The surface covered by this binder, on a bacterial DUF6917 domain-containing protein, was a patch of beta strands bordered by loops. The strands offered aliphatic and aromatic side chains flanked by glutamates, while the loops carried histidines and an arginine.

Target sequence: METLRYSAKRHVEGQLVYVLHTRTDERWMHLEDVPSRALLAGEIHELALSINDDLKPTAGVRDVVYIGFFEITVAGIADVGDEVWAGDVHLGDLAGFDFVHMPNHLNVVLSTNQAATGAEMGFDVGTSIRFRTPEGSVLPNVGPRDA

Starting binder, a 76-residue minibinder: MNRIFRYFLKDYYELAKEYFEEGDPEEQAELADDFRFDVDKFAPDLDELEEMMEEYDFDDFDDVLDLLEELLEEYR

Predicted starting complex, target first:
Amino acid sequence: METLRYSAKRHVEGQLVYVLHTRTDERWMHLEDVPSRALLAGEIHELALSINDDLKPTAGVRDVVYIGFFEITVAGIADVGDEVWAGDVHLGDLAGFDFVHMPNHLNVVLSTNQAATGAEMGFDVGTSIRFRTPEGSVLPNVGPRDA
Amino acid sequence: MNRIFRYFLKDYYELAKEYFEEGDPEEQAELADDFRFDVDKFAPDLDELEEMMEEYDFDDFDDVLDLLEELLEEYR
Repeated sequence: METLRYSAKRHVEGQLVYVLHTRTDERWMHLEDVPSRALLAGEIHELALSINDDLKPTAGVRDVVYIGFFEITVAGIADVGDEVWAGDVHLGDLAGFDFVHMPNHLNVVLSTNQAATGAEMGFDVGTSIRFRTPEGSVLPNVGPRDA
Repeated sequence: MNRIFRYFLKDYYELAKEYFEEGDPEEQAELADDFRFDVDKFAPDLDELEEMMEEYDFDDFDDVLDLLEELLEEYR
């Protein structure tokens, strides 16, 4: 673990353990005022999408498309704004966490341009789920510093 | 699969017990509606689940508790 002290960008990884096929416009969620959360290996959380591009902590969400439940395999920090990928597919960007089912599990809510359920995407149990820091925020020395 | 469904059922059972003790009919009705919606997420994979649910009246919160207790026993 010594090498991970300086990987401030330790990225959460997991895999789908149950694929969902449900969507709704009548389920109220509330994104908590929590922009960041440590996720530990073995935790199982629900992953959902919304096409609302103004989603952020404290927002309400009604239009939801479910991907599935995923189990964390690599512990790390999930931050609002992280890209979230299922296999090679960029699902959306982390918008926030809904706590209606705590302490049992989180609803991890992503903002996306095109939403489809896990079943519609053709995902299977075992599909990788990966959180990544957006490009551009990671390389402060890149670009025209001397210009 | 049964692990994920049991995980979900336990969450609802603890909430339902709390709401039953407090006795607020509006909160009970809201929880029953939420439970019905969330259970439907699993219905395509659990053929017998819909038949079990048809024997219970979701407008009667005692029935919601009874159903949750039966499901927790069945999917133990």

The binder laid two helices across this patch. In the first, I4 rested on the target's V17, Y18 and F69. In the second, F42 also met the target's Y18 and F69. All structures and binding effects described here were predicted by computer, and none was measured. Each candidate carried one mutation and was compared with the template, the best design up to that point.

The first candidate, D to Q at position 38 in the second helix, was expected to leave affinity about the same. The aspartate had formed a salt bridge with the target's R27, whereas the neutral glutamine lay against the target's H101, and binder Y7 picked up contacts with target I44. These gains may have offset the loss. The template stayed as it was.

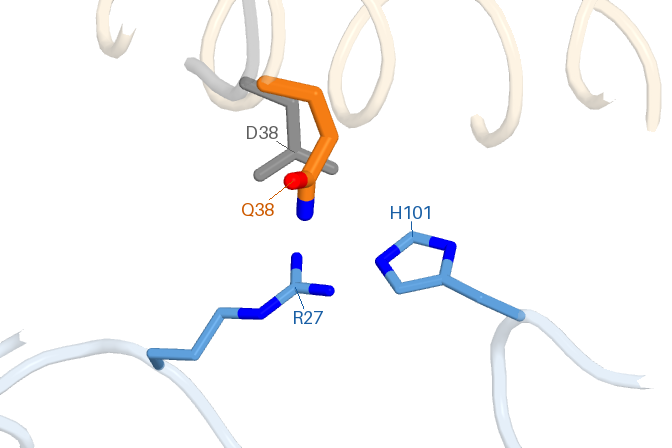
D to Q at position 38 near the target's R27 and H101, with the old side chain gray, the new one orange and target residues blue. In every panel, a dashed line is a polar contact in that particular model; some don't hold up in repeat predictions, and the text doesn't count them.

Changing L to Y at position 46, in a binder loop, was computed to be favorable. The leucine had made no lasting contact, and the tyrosine only grazed the target's Y18. Elsewhere, binder Y7 settled against target I44 and binder D38 against target H101, so the benefit may have been indirect. This candidate became the template.

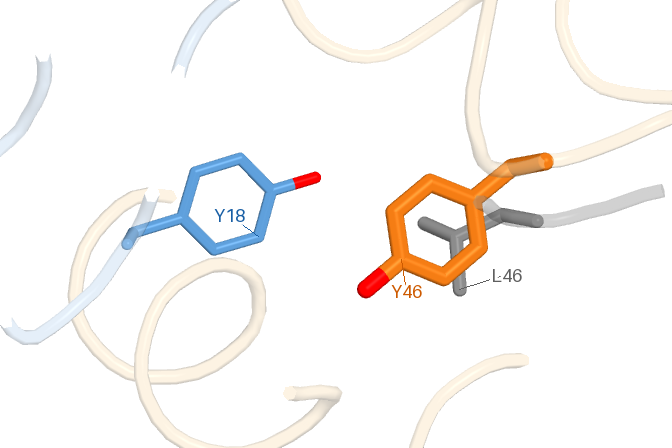
L to Y at position 46, beside the target's Y18.

K to Y at position 41, in the second helix, was expected to reduce affinity. The lysine had lain along the target's L20 and Y66 and paired its charge with target E46. Tyrosine could not supply that charge, but its own contacts remained uncertain because the complex could not be modelled reliably. The mutation was dropped.

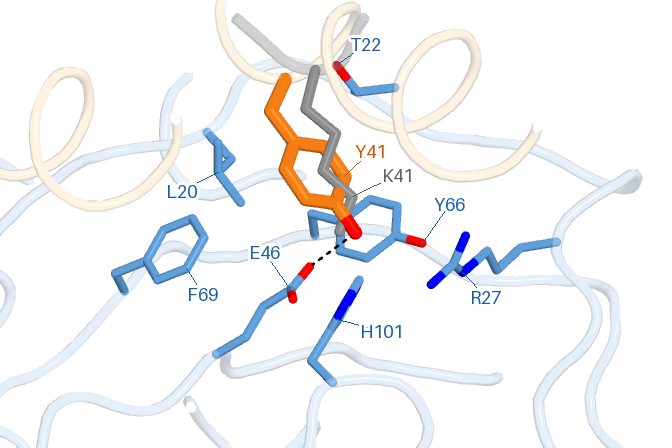
K to Y at position 41, with the target's L20, E46 and Y66 among the surrounding residues.

With F to E at position 37, also in the second helix, computed affinity was essentially unchanged. The phenylalanine ring had leaned on the target's R27, and glutamate formed a salt bridge with that same residue. One way of engaging an arginine apparently substituted for another. The template kept its phenylalanine.

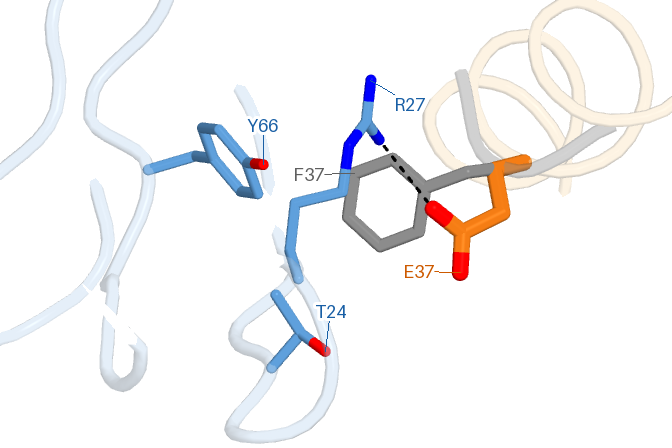
F to E at position 37, near the target's T24, R27 and Y66.

D to S at position 40, in the same helix, was expected to enhance affinity. Neither side chain touched the target consistently. However, binder F37 and K41 both gained contact with target T22, while binder D38 stopped resting on target H101. A small shift in how the helix sat was a possible explanation. The serine was carried forward.

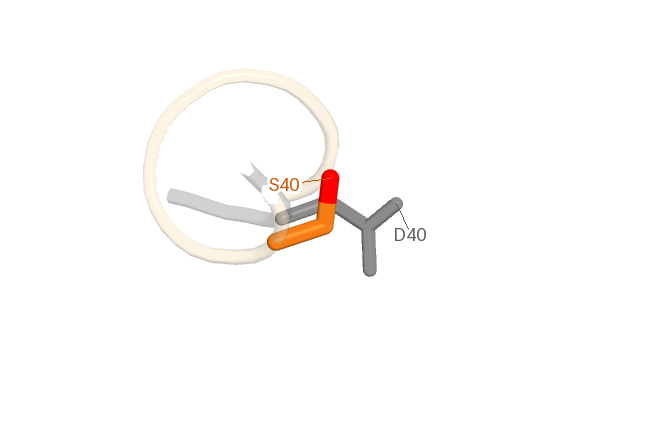
D to S at position 40, with no target residue close enough to be drawn.

On this new template, D to Q at position 38 was computed to be unfavorable. The aspartate now donated or accepted a hydrogen bond with the target's H101, despite lying near the like charge of target E46. Glutamine removed the repulsion but merely rested against the histidine. A mutation's effect could evidently depend on its surroundings, and the aspartate stayed.

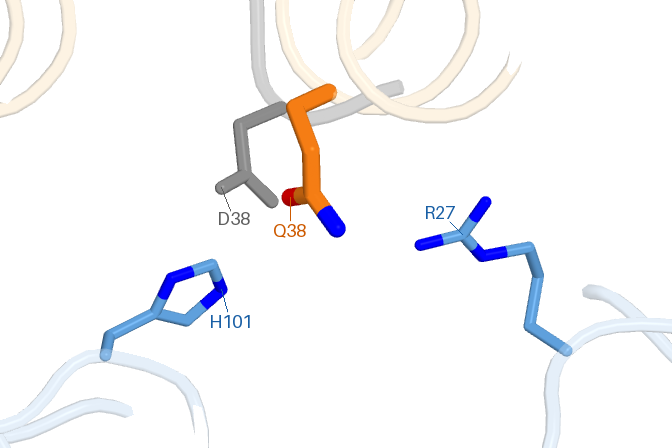
D to Q at position 38, shown with the target's R27 and H101.

Replacing R with Y at position 3, in the first helix, was expected to reduce affinity. A salt bridge to the target's E71 gave way to packing on target I44, and binder F8 gained contact with target H101 and H105. The added packing seemingly did not repay the lost charge pair, so arginine was retained.

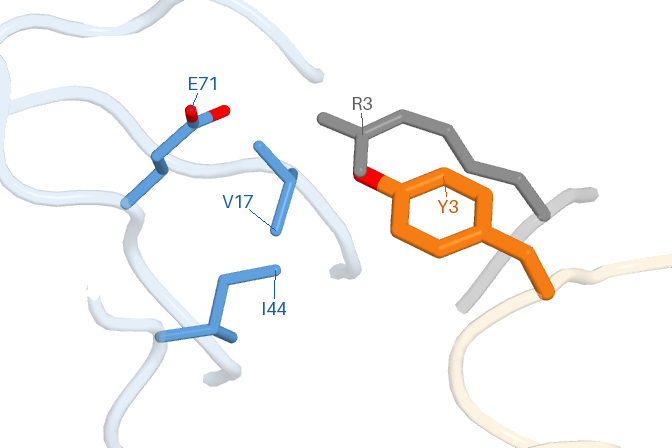
R to Y at position 3, near the target's V17, I44 and E71.

For P to Q at position 44, in the second helix, the computed effect was unfavorable. Proline had sat against the target's H21. Glutamine kept that contact and added a hydrogen bond, but the neighboring binder D45 lost its own bond to the histidine. Proline's rigid ring may have helped shape this stretch, and it stayed.

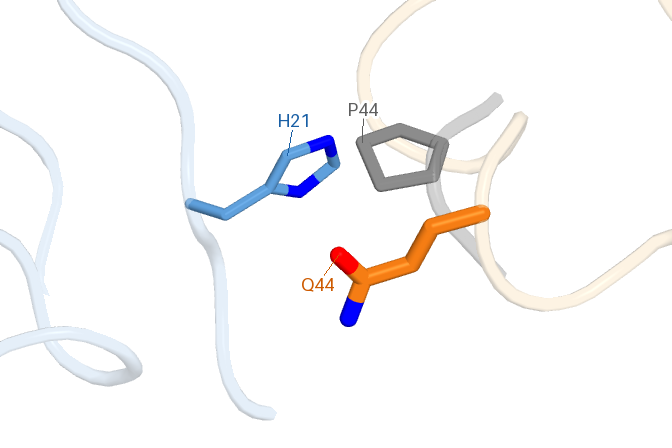
P to Q at position 44, beside the target's H21.

One residue along, D to N at position 45 was expected to reduce affinity sharply. The aspartate had hydrogen-bonded to the target's Y18 and H21, while asparagine held only the tyrosine. Although similar in size, the amide lacked the charge and replaced an acceptor with a donor, which may have suited this spot poorly. It was not kept.

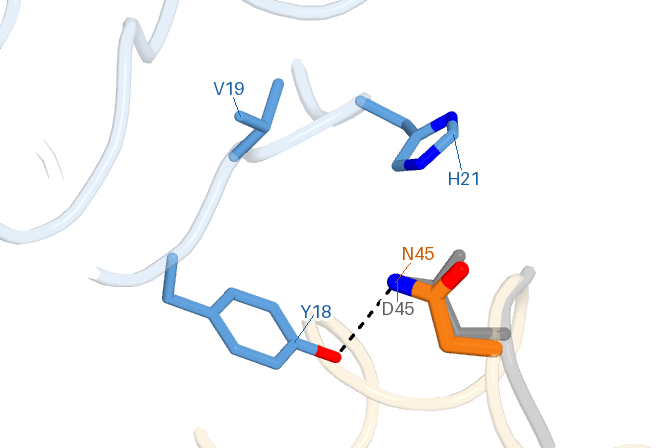
D to N at position 45, near the target's Y18, V19 and H21.

Y to W at position 7, in the first helix, was computed to be favorable. In this template the tyrosine had no persistent partner, whereas tryptophan lay against the target's I44, F69, N104 and H105. Its larger ring system probably spanned the space between the hydrophobic strand residues and the adjoining loop. This candidate became the template.

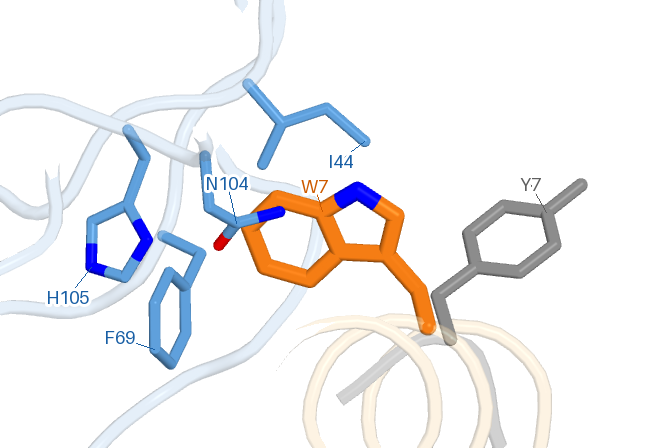
Y to W at position 7, among the target's I44, F69, N104 and H105.

With the tryptophan in place, D to Q at position 38 was expected to reduce affinity. Both side chains hydrogen-bonded to the target's H101, and glutamine also packed against it, so the contacts did not explain the result. The template kept D38.

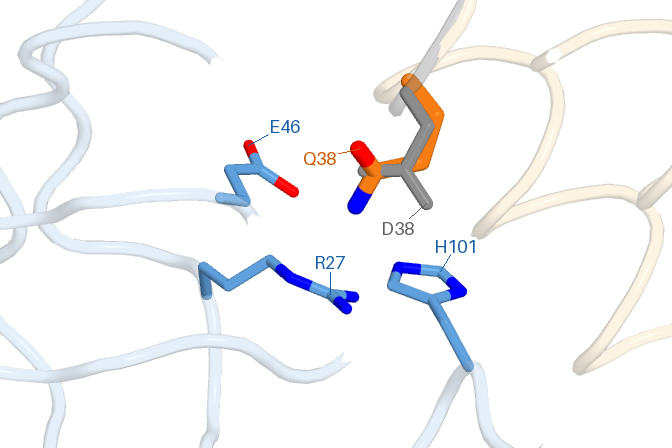
D to Q at position 38, with the target's R27, E46 and H101.

D to S at position 45 made little difference to computed affinity. Like asparagine, serine kept the hydrogen bond to the target's Y18 and lost the one to target H21. Neither that loss nor the missing charge could therefore account alone for asparagine's large penalty. A small hydroxyl perhaps fitted where an amide did not. The template was unchanged.

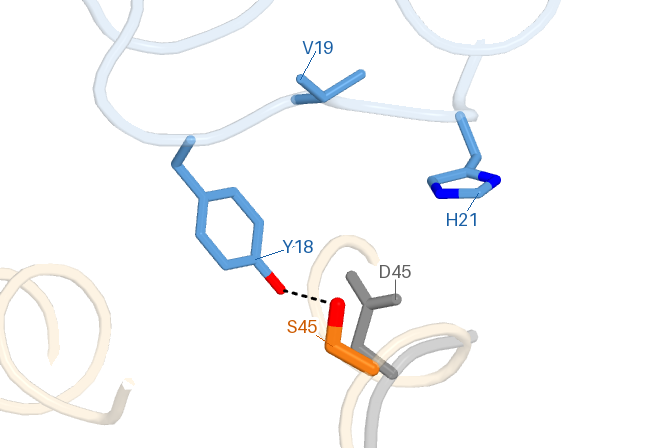
D to S at position 45, near the target's Y18, V19 and H21.

K to E at position 41 was computed to be strongly unfavorable. Lysine's salt bridge with the target's E46 became a close approach of like charges, and its packing on target L20 and T22 disappeared. A new hydrogen bond to target Y66 apparently fell short of compensating. Together with the tyrosine result, this suggested a need for a long, positive side chain, and lysine remained.

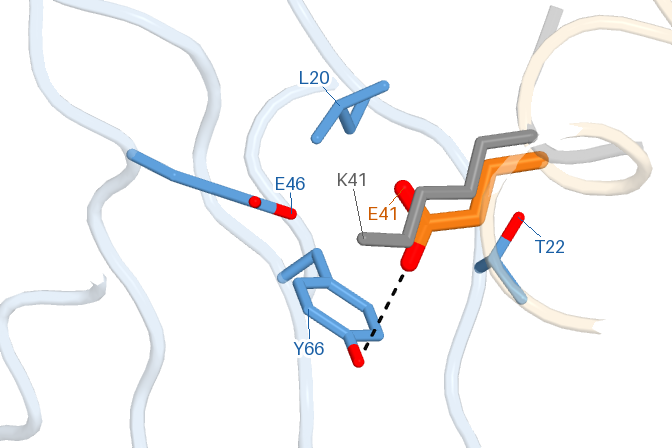
K to E at position 41, among the target's L20, T22, E46 and Y66.

After F to G at position 37, affinity was expected to fall steeply. The ring had by then covered the target's T22, T24, R27 and Y66, and glycine maintained none of these contacts. Glycine also tends to destabilize helices. Since glutamate had been tolerated earlier, the position seemed to need a side chain that reached the target, though not necessarily an aromatic one. Phenylalanine stayed.

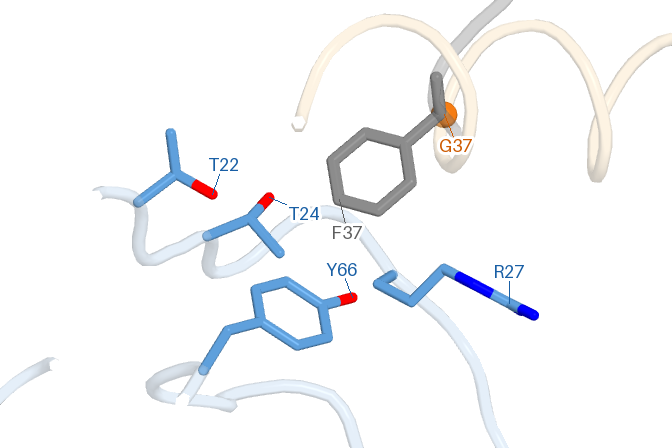
F to G at position 37, facing the target's T22, T24, R27 and Y66.

The mutation D to L at position 38 was computed to be highly unfavorable. Leucine could not hydrogen-bond to the target's H101 and found no stable partner. In addition, binder W7 lost contact with target F69 and H105, and binder F37 with target T22. A nonpolar group in this polar spot appeared to unsettle both helices, and it was discarded.

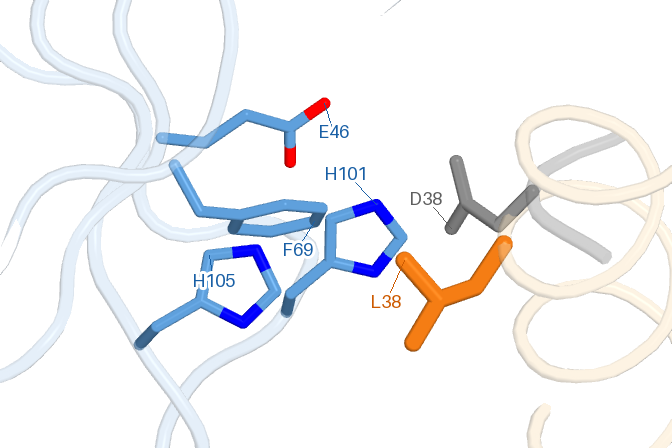
D to L at position 38, with the target's E46, F69, H101 and H105.

In the first helix, D to Q at position 11 was expected to enhance affinity. The aspartate had touched and hydrogen-bonded to the target's N104, while glutamine lay against target M102 instead. A longer, uncharged side chain plausibly made a better neighbor for methionine, even at the cost of a hydrogen bond. The glutamine entered the template.

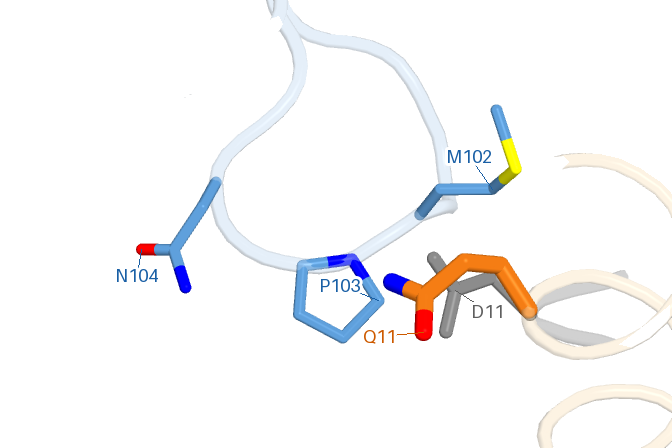
D to Q at position 11, beside the target's M102, P103 and N104.

Going on from Q to I at position 11 was computed to be unfavorable. Isoleucine gave up the target's M102 and rested on target N104, as aspartate had. Reaching the methionine thus seemed to matter more than being hydrophobic, and glutamine was kept.

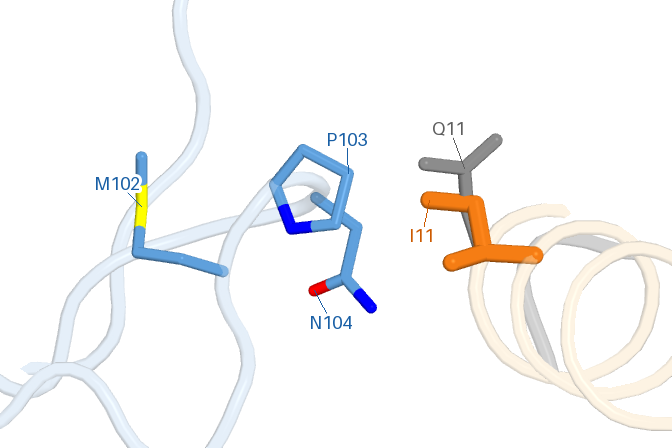
Q to I at position 11, beside the target's M102, P103 and N104.

P to N at position 44 was expected to reduce affinity greatly. Like glutamine, asparagine touched and hydrogen-bonded to the target's H21, while binder D45 lost its bond to that residue. Serine at position 45 had shed the same bond without penalty, so the loss of proline's backbone constraint was a likelier cause. The contacts did not show why this penalty was larger than glutamine's. Proline remained.

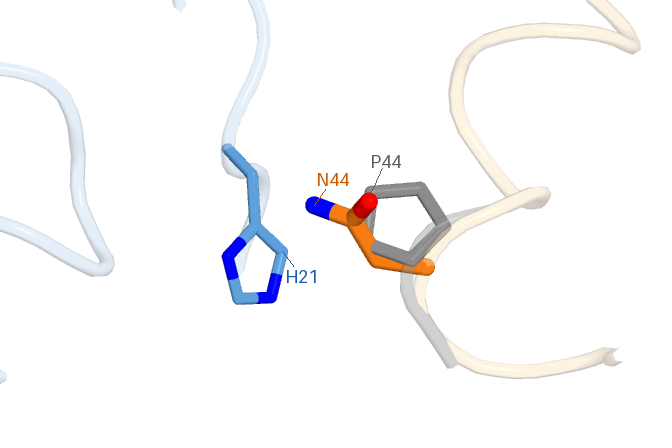
P to N at position 44, beside the target's H21.

Lengthening D to E at position 34, in the second helix, was computed to be unfavorable. Both acids formed a salt bridge with the target's R27, but only aspartate also hydrogen-bonded to and packed against target H101. Glutamate touched target V100 instead. The extra methylene probably spoiled a geometry that served arginine and histidine together, and it was not adopted.

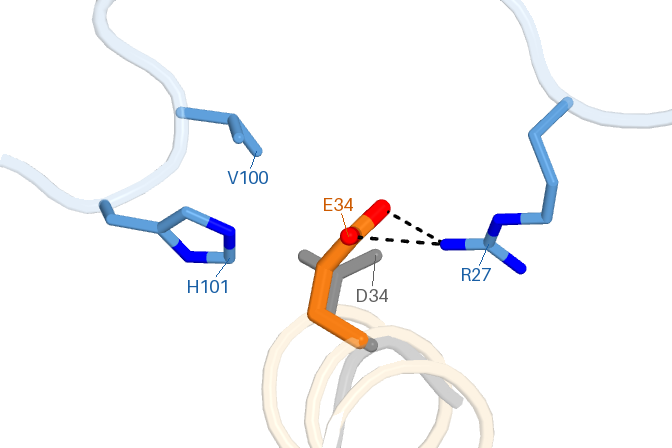
D to E at position 34, near the target's R27, V100 and H101.

The best design overall combined L to Y at position 46, D to S at position 40, Y to W at position 7 and D to Q at position 11. It was computed to be far more favorable than the start, with a confidently predicted interface.

Final binder: MNRIFRWFLKQYYELAKEYFEEGDPEEQAELADDFRFDVSKFAPDYDELEEMMEEYDFDDFDDVLDLLEELLEEYR

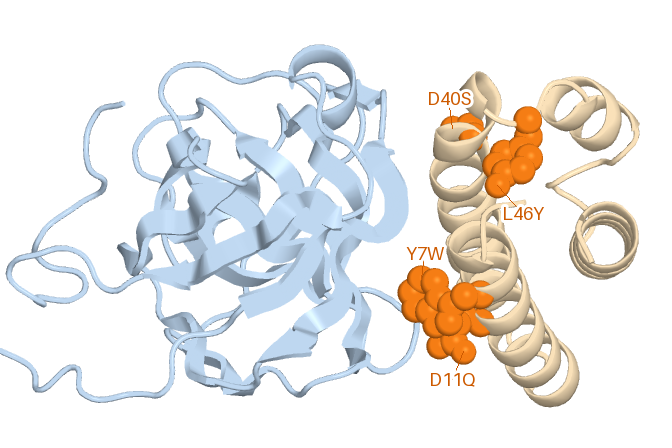
The whole final complex, with the target pale blue, the binder pale orange and the side chains that differ from the start as orange spheres.

For this target, the predictions favored a hydrophobic center ringed by well-matched polar groups. Binder I4 and F42, never varied, covered the target's Y18 and F69. Beside them, a large aromatic at position 7 reached target I44, F69 and H105, and a long neutral side chain at position 11 reached target M102. Positive residues at positions 3 and 41 answered the target's E71 and E46. Short acids at positions 34 and 38 suited the region around target R27 and H101, while position 37 accepted either a ring or an acid against the arginine. Near target H21 and Y18, proline was preferred at position 44, followed by aspartate or serine. Serine at position 40 and tyrosine at position 46 helped despite little or no direct contact.

The predictions argued against removing either positive charge, above all by placing an acid opposite target E46. They also disfavored glycine at position 37, leucine or, in later templates, glutamine at position 38, isoleucine at position 11, a longer acid at position 34, and the amides tried at positions 44 and 45.